The target is a DUF4251 domain-containing protein from a Betaproteobacteria bacterium: MLCSTMRNNPGLALTAVVLTLGGCGGMPKNAEEFRQFTLERTRVLGSLSVPKETFEVERPFREVSSTFQKKADECLKIVIKGTSTDKYGYTRTGFSTFKPTFIGNSSKAELHVQLKRSSVTEVGAPPDGAYRIVLDATPLAARRTRIEIYTLSVDDSLLQRTLRGWARGDNLGCPDLTKR

The starting design is a 75-residue minibinder: DEREVEVDRKFDPKKMEKRIREMRKLFKAARKALRKVMENAPSMSESEIISEIQRIINFAYQELWFDIFNLFDFQ

The two are predicted to dock like this:
């Protein structure tokens, strides 16, 4: 809405464009926007980004899909109640809520991992919080499945490694999300 | 059916400093991308220039919100 009001002052217009893009664009509001954001992040940031990961596993798609549905429900529905103390000794309590969404049918499975925090303003964020990772699984053959993982940053490397292990079936443990 | 886990964290100024340094690097990369558009501008139409600048600014704005979000991570 505010995007159209600043045409008469180029310096003010550039400042207003930066300030109002959150109202017009914001954080990715769905998984597809997040996939596109991570690809653009790699285009702009190169080695500072976490590139999209693509690999295959020698497991039937239905087995892979079932693993993600079960493990996401078991491991990723968690609220972390954190207490932090600043350098002046003042204490604050906050909540970080992981919100997994699993979507699956016979031809594709998706796992979306969002993080909602009580201690940070989430202007432009979707209702269930900022996307951190999106995983896609698709069948390639009776016993082969393609995995694609879109990861926001190196801070999500524990989740990325965890999902890789679930996809392969060789490490089915839950991550300790308090150590991100 | 959500589980709740409690953690006790202390303020870590070195972690905050690291995240701020990461933010500075990310904005330098975005500035470099803008500079490349300006260097290539003679071979681009006006609409292409505007679209590329808008894309980079929109990316930088979305990245800023993720970076702010990460500053308050309660690991």
């Amino acid at each position: 809405m505010l995007c159209s009001t600043m045409r008469n002052n180029p310096g003010l217009a550039l400042t207003a464009v930066v300030l109002t893009l959150g109202g017009c664009g914001g954080m990715p509001k769905n998984a597809e926007e997040f996939r596109q954001f991570t690809l653009e992040r790699t285009r702009v940031l190169g080695s500072l980004s976490v590139p999209k990961e693509t690999f295959e596993v020698e497991r039937p798609f239905r087995e892979v899909s079932s693993t993600f549905q079960k493990k996401a429900d078991e491991c990723l529905k968690i609220v972390i109640k954190g207490t932090s103390t600043d350098k002046y000794g003042y204490t604050r309590t906050g909540f970080s809520t992981f919100k997994p969404t699993f979507i699956g049918n016979s031809s594709k499975a998706e796992l979306h991992v969002q993080l909602k925090r009580s201690s940070v303003t989430e202007v432009g964020a979707p209702p269930d919080g900022a996307y951190r990772i999106v995983l896609d699984a698709t069948p390639l053959a009776a016993r082969r499945t393609r995995i694609e993982i879109y990861t926001l940053s190196v801070d999500d490397s524990l989740l990325q490694r965890t999902l890789r292990g679930w996809a392969r079936g060789d490490n089915l443990g839950c991550p300790d999300l308090t150590k991100r | 059916d959500e589980r709740e886990v409690e953690v006790d964290r202390k303020f870590d100024p070195k972690k905050m400093e690291k995240r701020i340094r990461e933010m500075r690097k990310l904005f330098k990369a975005a500035r470099k991308a803008l500079r490349k558009v300006m260097e290539n501008a003679p071979s681009m139409s006006e609409s292409e220039i505007i679209s590329e600048i808008q894309r980079i600014i929109n990316f930088a704005y979305q990245e800023l919100w993720f970076d702010i979000f990460n500053l308050f991570d309660f690991q």

The site has two main parts. The binder's first strand pairs with target residues K77 to T85 through backbone hydrogen bonds. Its second helix lies across target F37, E40, R41, V44 and L45 and continues toward R117 and R132. All structures and effects on binding described here are computed, not measured. Each mutant is compared with the baseline, the best design up to that point.

The first mutant is R9→K/N58→S/Q62→R. Binder R9 hydrogen-bonds to the backbone of target T83 and T178, N58 grazes L21, and Q62 contacts F37 and the G26 backbone. The combination is predicted to weaken binding. No reliable pose emerges, and the cost cannot be assigned to one substitution.

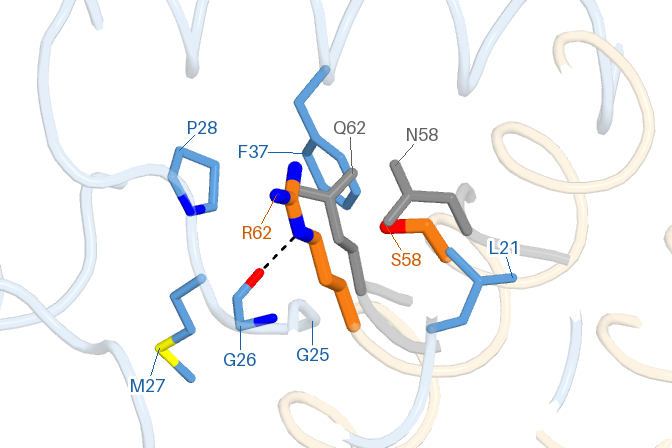
Binder Q62→R and N58→S near target L21, G26 and F37, with old side chains gray, new ones orange and target residues blue. Only one of the repeated predictions is pictured each time, with dashes for its possible hydrogen bonds; the discussion ignores those that don't recur across predictions.

D8→T changes a strand residue that only brushes target T83. Predicted affinity rises, and the mutant becomes the baseline. The new side chain is equally peripheral, although binder F69 gains contact with target V120. These contacts explain little, but threonine's preference for strands may steady the pairing.

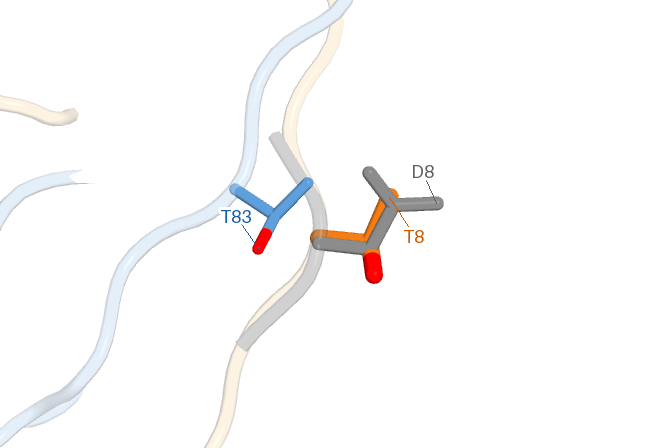
Binder D8→T beside target T83.

In A30→K/E63→L, the alanine lies at the edge of target V44, while the glutamate rests on F37 and forms a salt bridge with R41. The pair is predicted to be damaging, and its placement is uncertain. Either the lost bridge or crowding by the lysine could contribute.

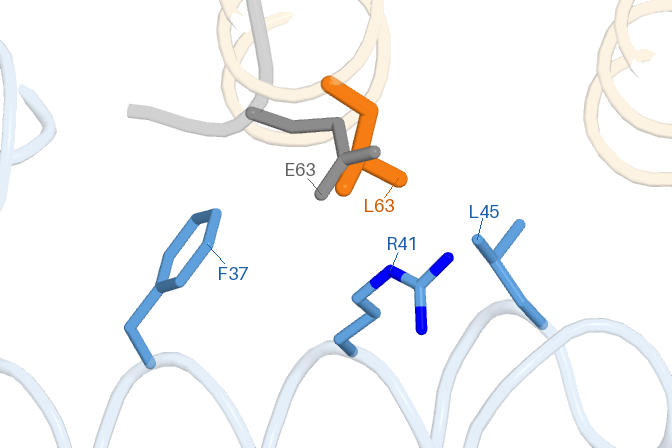
Binder E63→L with target F37, R41 and L45.

R55→E/I57→E replaces an arginine that pairs with target E40, close to R43, and an isoleucine that covers L21. The modelled interface deteriorates, leaving no dependable pose. One new carboxylate would face an acid and the other a hydrophobic side chain, both plausible penalties.

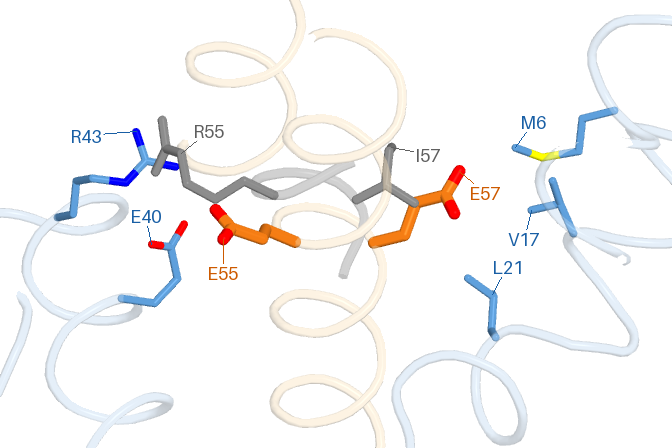
Binder R55→E and I57→E near target L21, E40 and R43.

I50→G/F59→D/F69→Y alters a marginal contact with target M6 and two well-packed rings. Binder F59 sits among target F37, E40, R41, V44 and L45, and binder F69 among M27, L115, R117, V120 and A130. This mutant is predicted to bind more weakly and cannot be placed with confidence. Aspartate seems ill suited to the largely nonpolar pocket, though glycine may also loosen the helix.

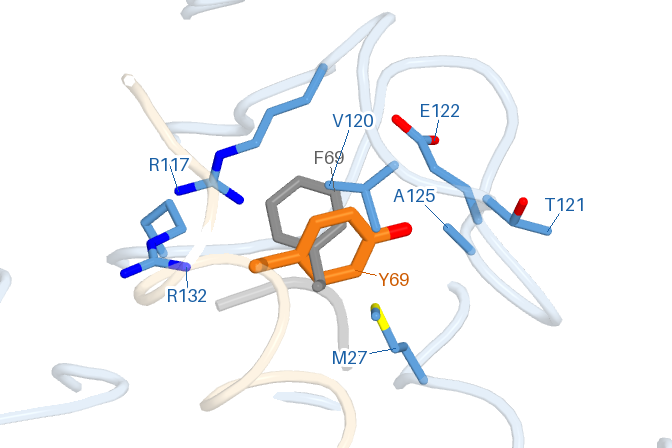
Binder F69→Y near target M27, R117 and V120.

R55→E/F66→A removes the bridge to target E40 together with a ring that lies against M27, P28, F34, F37 and L152. Predicted affinity falls. With no trustworthy pose, charge repulsion and lost packing both remain possible causes.

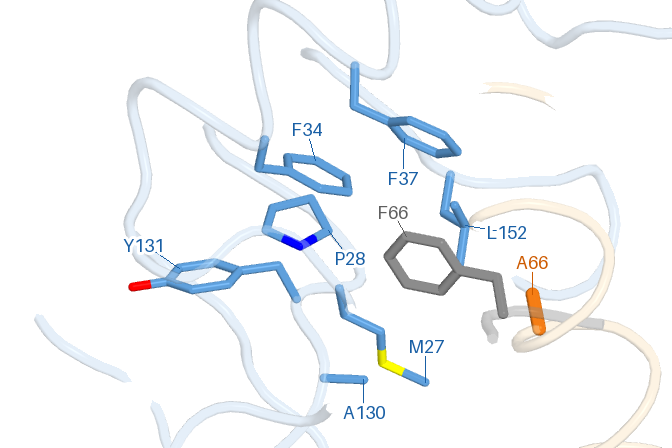
Binder F66→A, overlaid on the baseline pose, with target M27, P28, F34, F37 and L152.

V7→E/F69→K affects a valine that pairs with the backbone of target K81 and T83 and touches T178, along with the ring beside M27 and R117. The modelled interface deteriorates sharply, and the binder finds no convincing position. Glutamate may disturb the strand, while lysine would bring positive charge toward target R117.

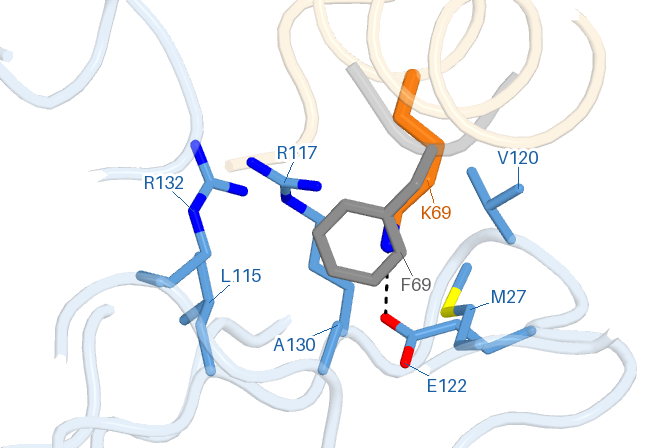
Binder F69→K among target M27, L115, R117 and R132.

R55→H/E63→L/F72→Q replaces the partners of target E40, R41 and V120, respectively. The set is predicted to be tolerated, with no clear gain, so the baseline stands. Histidine hydrogen-bonds to target E40, leucine leans on R41, and glutamine skims S119 and T121. Neither salt bridge appears indispensable, which shifts suspicion toward A30→K in the earlier E63→L mutant.

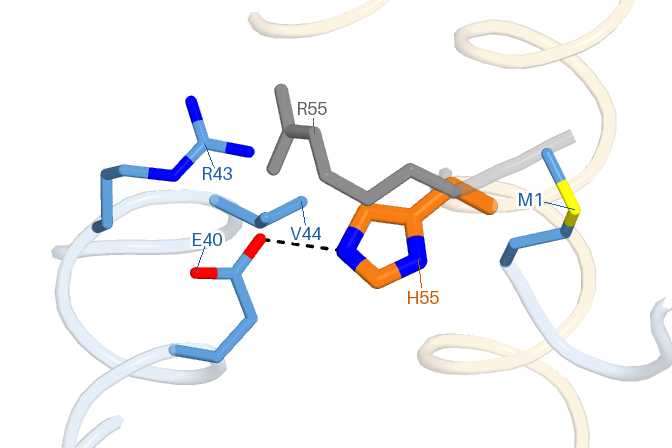
Binder R55→H near target E40, R43 and V44, with the baseline binder overlaid on the new pose.

In R3→F/F69→H/F74→I, the arginine makes backbone bonds to target E74, K77 and V79. Binder F69 lies by target M27 and R117, and binder F74 against S84 and G94. The substitutions are predicted to weaken binding. The pose is unresolved, so contacts offer no explanation.

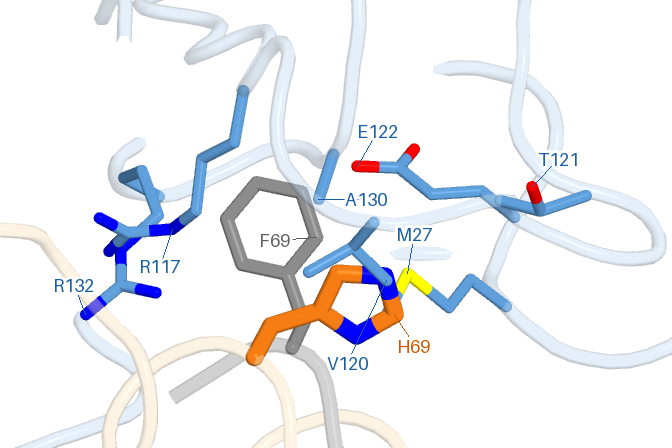
Binder F69→H near target M27, R117 and V120.

F69→N/Q75→A changes the same ring by target M27 and R117, plus a terminal glutamine that scarcely reaches R180. The result is predicted to be advantageous and is carried forward. Asparagine retains only the contact with target M27, but alanine settles against G94 and F95, and binder R9 gains a bond to S84. A better-seated tail may outweigh the lost packing; evidently position 69 need not be aromatic.

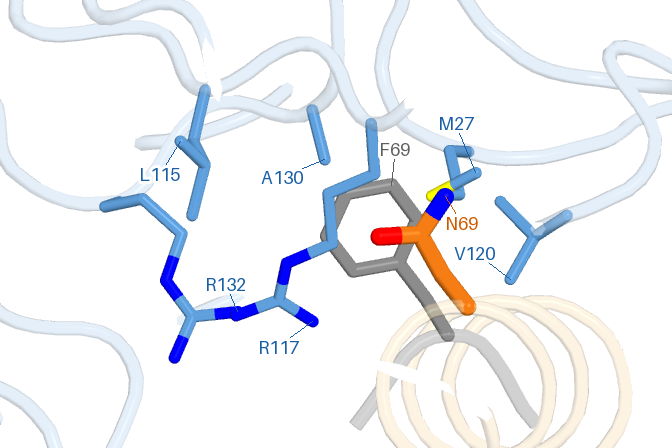
Binder F69→N with target M27, L115, R117 and V120.

F66→E/F72→K exchanges the ring packed against target M27, P28, F34, F37, A130 and L152, and another with no persistent contact. This mutant is predicted to bind much more weakly. The pose shifts, the glutamate bridges to target R117 and R132, and the lysine only grazes S84 and S119. The new bridges apparently fail to offset the lost packing or the added lysine.

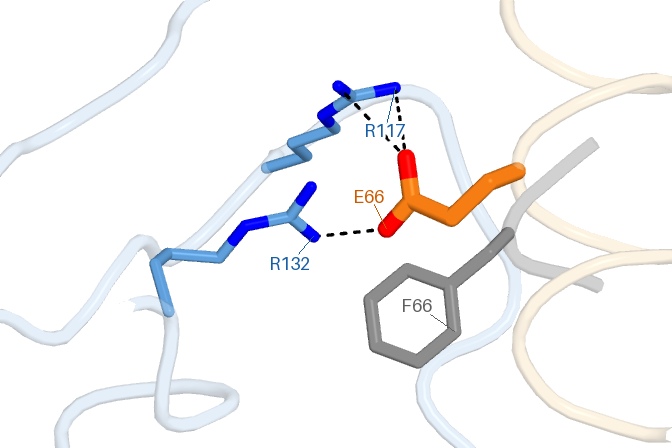
Binder F66→E with target R117 and R132, the baseline binder overlaid on the new pose.

E2→S/R55→L/F66→E combines that substitution at position 66 with changes to residues touching target K77 and V79 (binder E2) and E40 (binder R55). The modelled interface improves, giving a new baseline. The pose moves, and E66 again bridges to target R117 and R132. Serine meets target I78, leucine rests on E40, and binder A29 and I56 gain contacts with L48 and V44. Leucine may help by removing a charge near target R43. The value of E66 seems to depend on its companions, casting suspicion on F72→K.

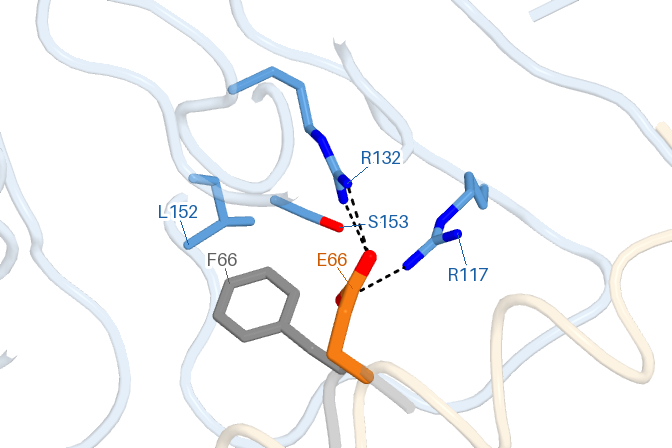
Binder F66→E near target R117, R132 and L152, with the baseline binder overlaid on the new pose.

V7→I/E66→D enlarges the strand residue against target T178 and shortens the acid held by R117 and R132. Predicted affinity is essentially unchanged, and neither substitution is kept. Isoleucine adds contacts with target I80 and G82, while aspartate preserves both bridges but lies near D155. Both positions seem to accept a close chemical relative.

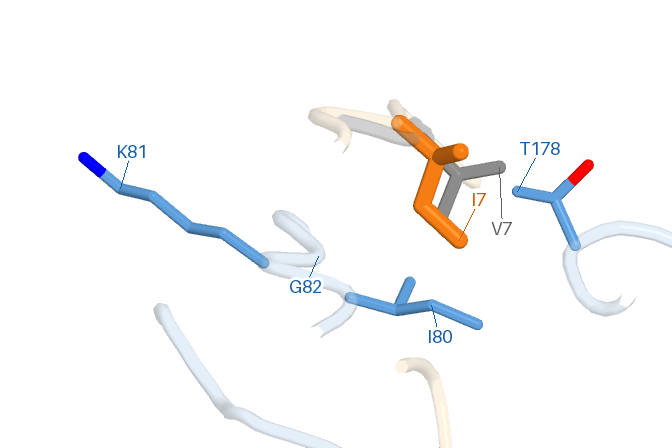
Binder V7→I with target I80, K81, G82 and T178.

E4→V/L26→V involves two fringe residues, the first near target V79, K81 and F95, the second near L45 and L48. The pair is predicted to strengthen binding and enters the baseline. V4 still makes little contact, whereas V26 packs against target L48. That closer fit, or valine's strand preference at position 4, may account for the gain.

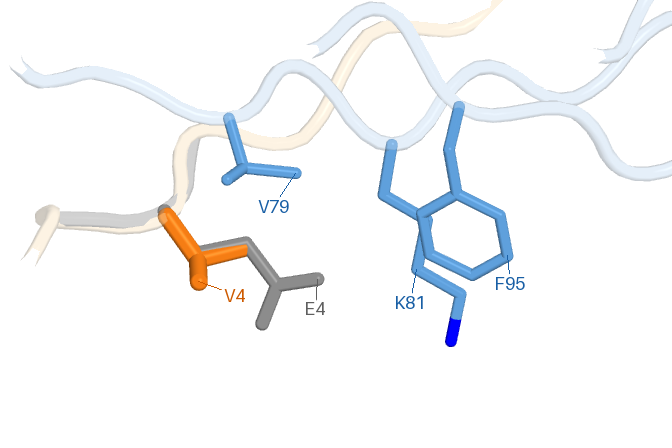
Binder E4→V beside target V79, K81 and F95.

K36→R/E63→D/F72→K changes the salt-bridge partner of target R41 and two residues without lasting contacts. The combination is predicted to be damaging and is set aside. Aspartate keeps the bridge, R36 bonds to the backbone of target V44, and K72 bonds through its own backbone to R92, but binder V5 loses T178 and N70 loses packing on D155. Both mutants carrying K72 fare worse, perhaps because the surrounding target surface is rich in arginine, although it is never changed alone.

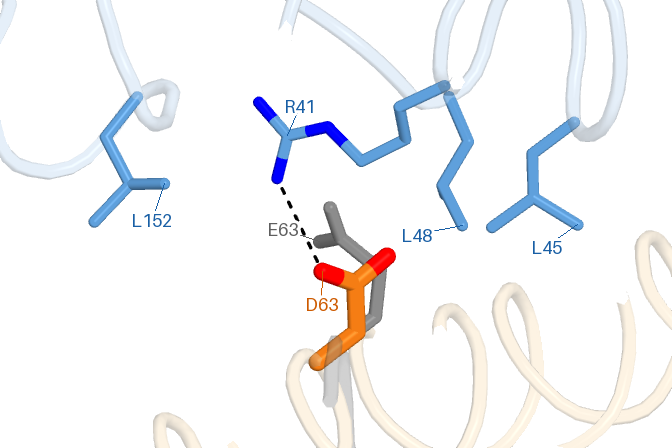
Binder E63→D near target R41, L45 and L48.

The best design carries E2→S/E4→V/D8→T/L26→V/R55→L/F66→E/F69→N/Q75→A. It has a confidently modelled interface and is predicted to bind far more tightly than the starting design: DSRVVEVTRKFDPKKMEKRIREMRKVFKAARKALRKVMENAPSMSESEIISEIQLIINFAYQELWEDINNLFDFA

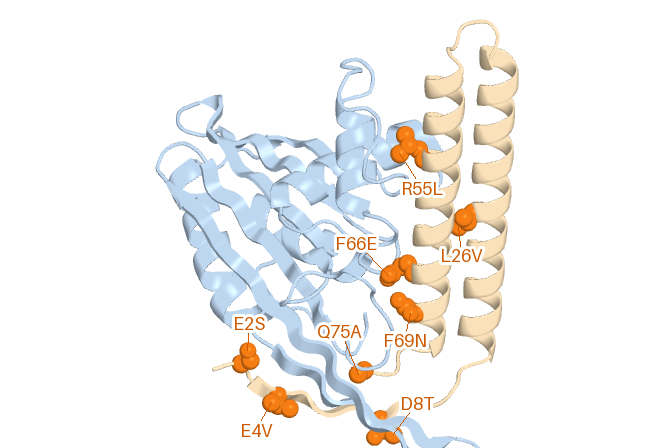
The final complex, with the target pale blue, the binder pale orange and side chains that differ from the start shown as orange spheres.

The predictions favor a binder whose residues 3 to 9 pair with the target strand from K77 to T83, with valine or isoleucine at 7 and threonine at 8. On the helices they favor nonpolar side chains: F59 in the pocket between target F37 and L45, L55 and I56 against V44, and V26 and A29 against L48. Acids at binder positions 66 and 73 suit target R117, R132 and R180 in the final pose, while the bridge from E63 to target R41 appears optional. The tail fits with F74 and a small residue at 75 against target G94.

The changes to avoid are less certain, because each occurs in combination. They include acids at binder positions 7, 55, 57 and 59, and lysine at 30, 69 or 72.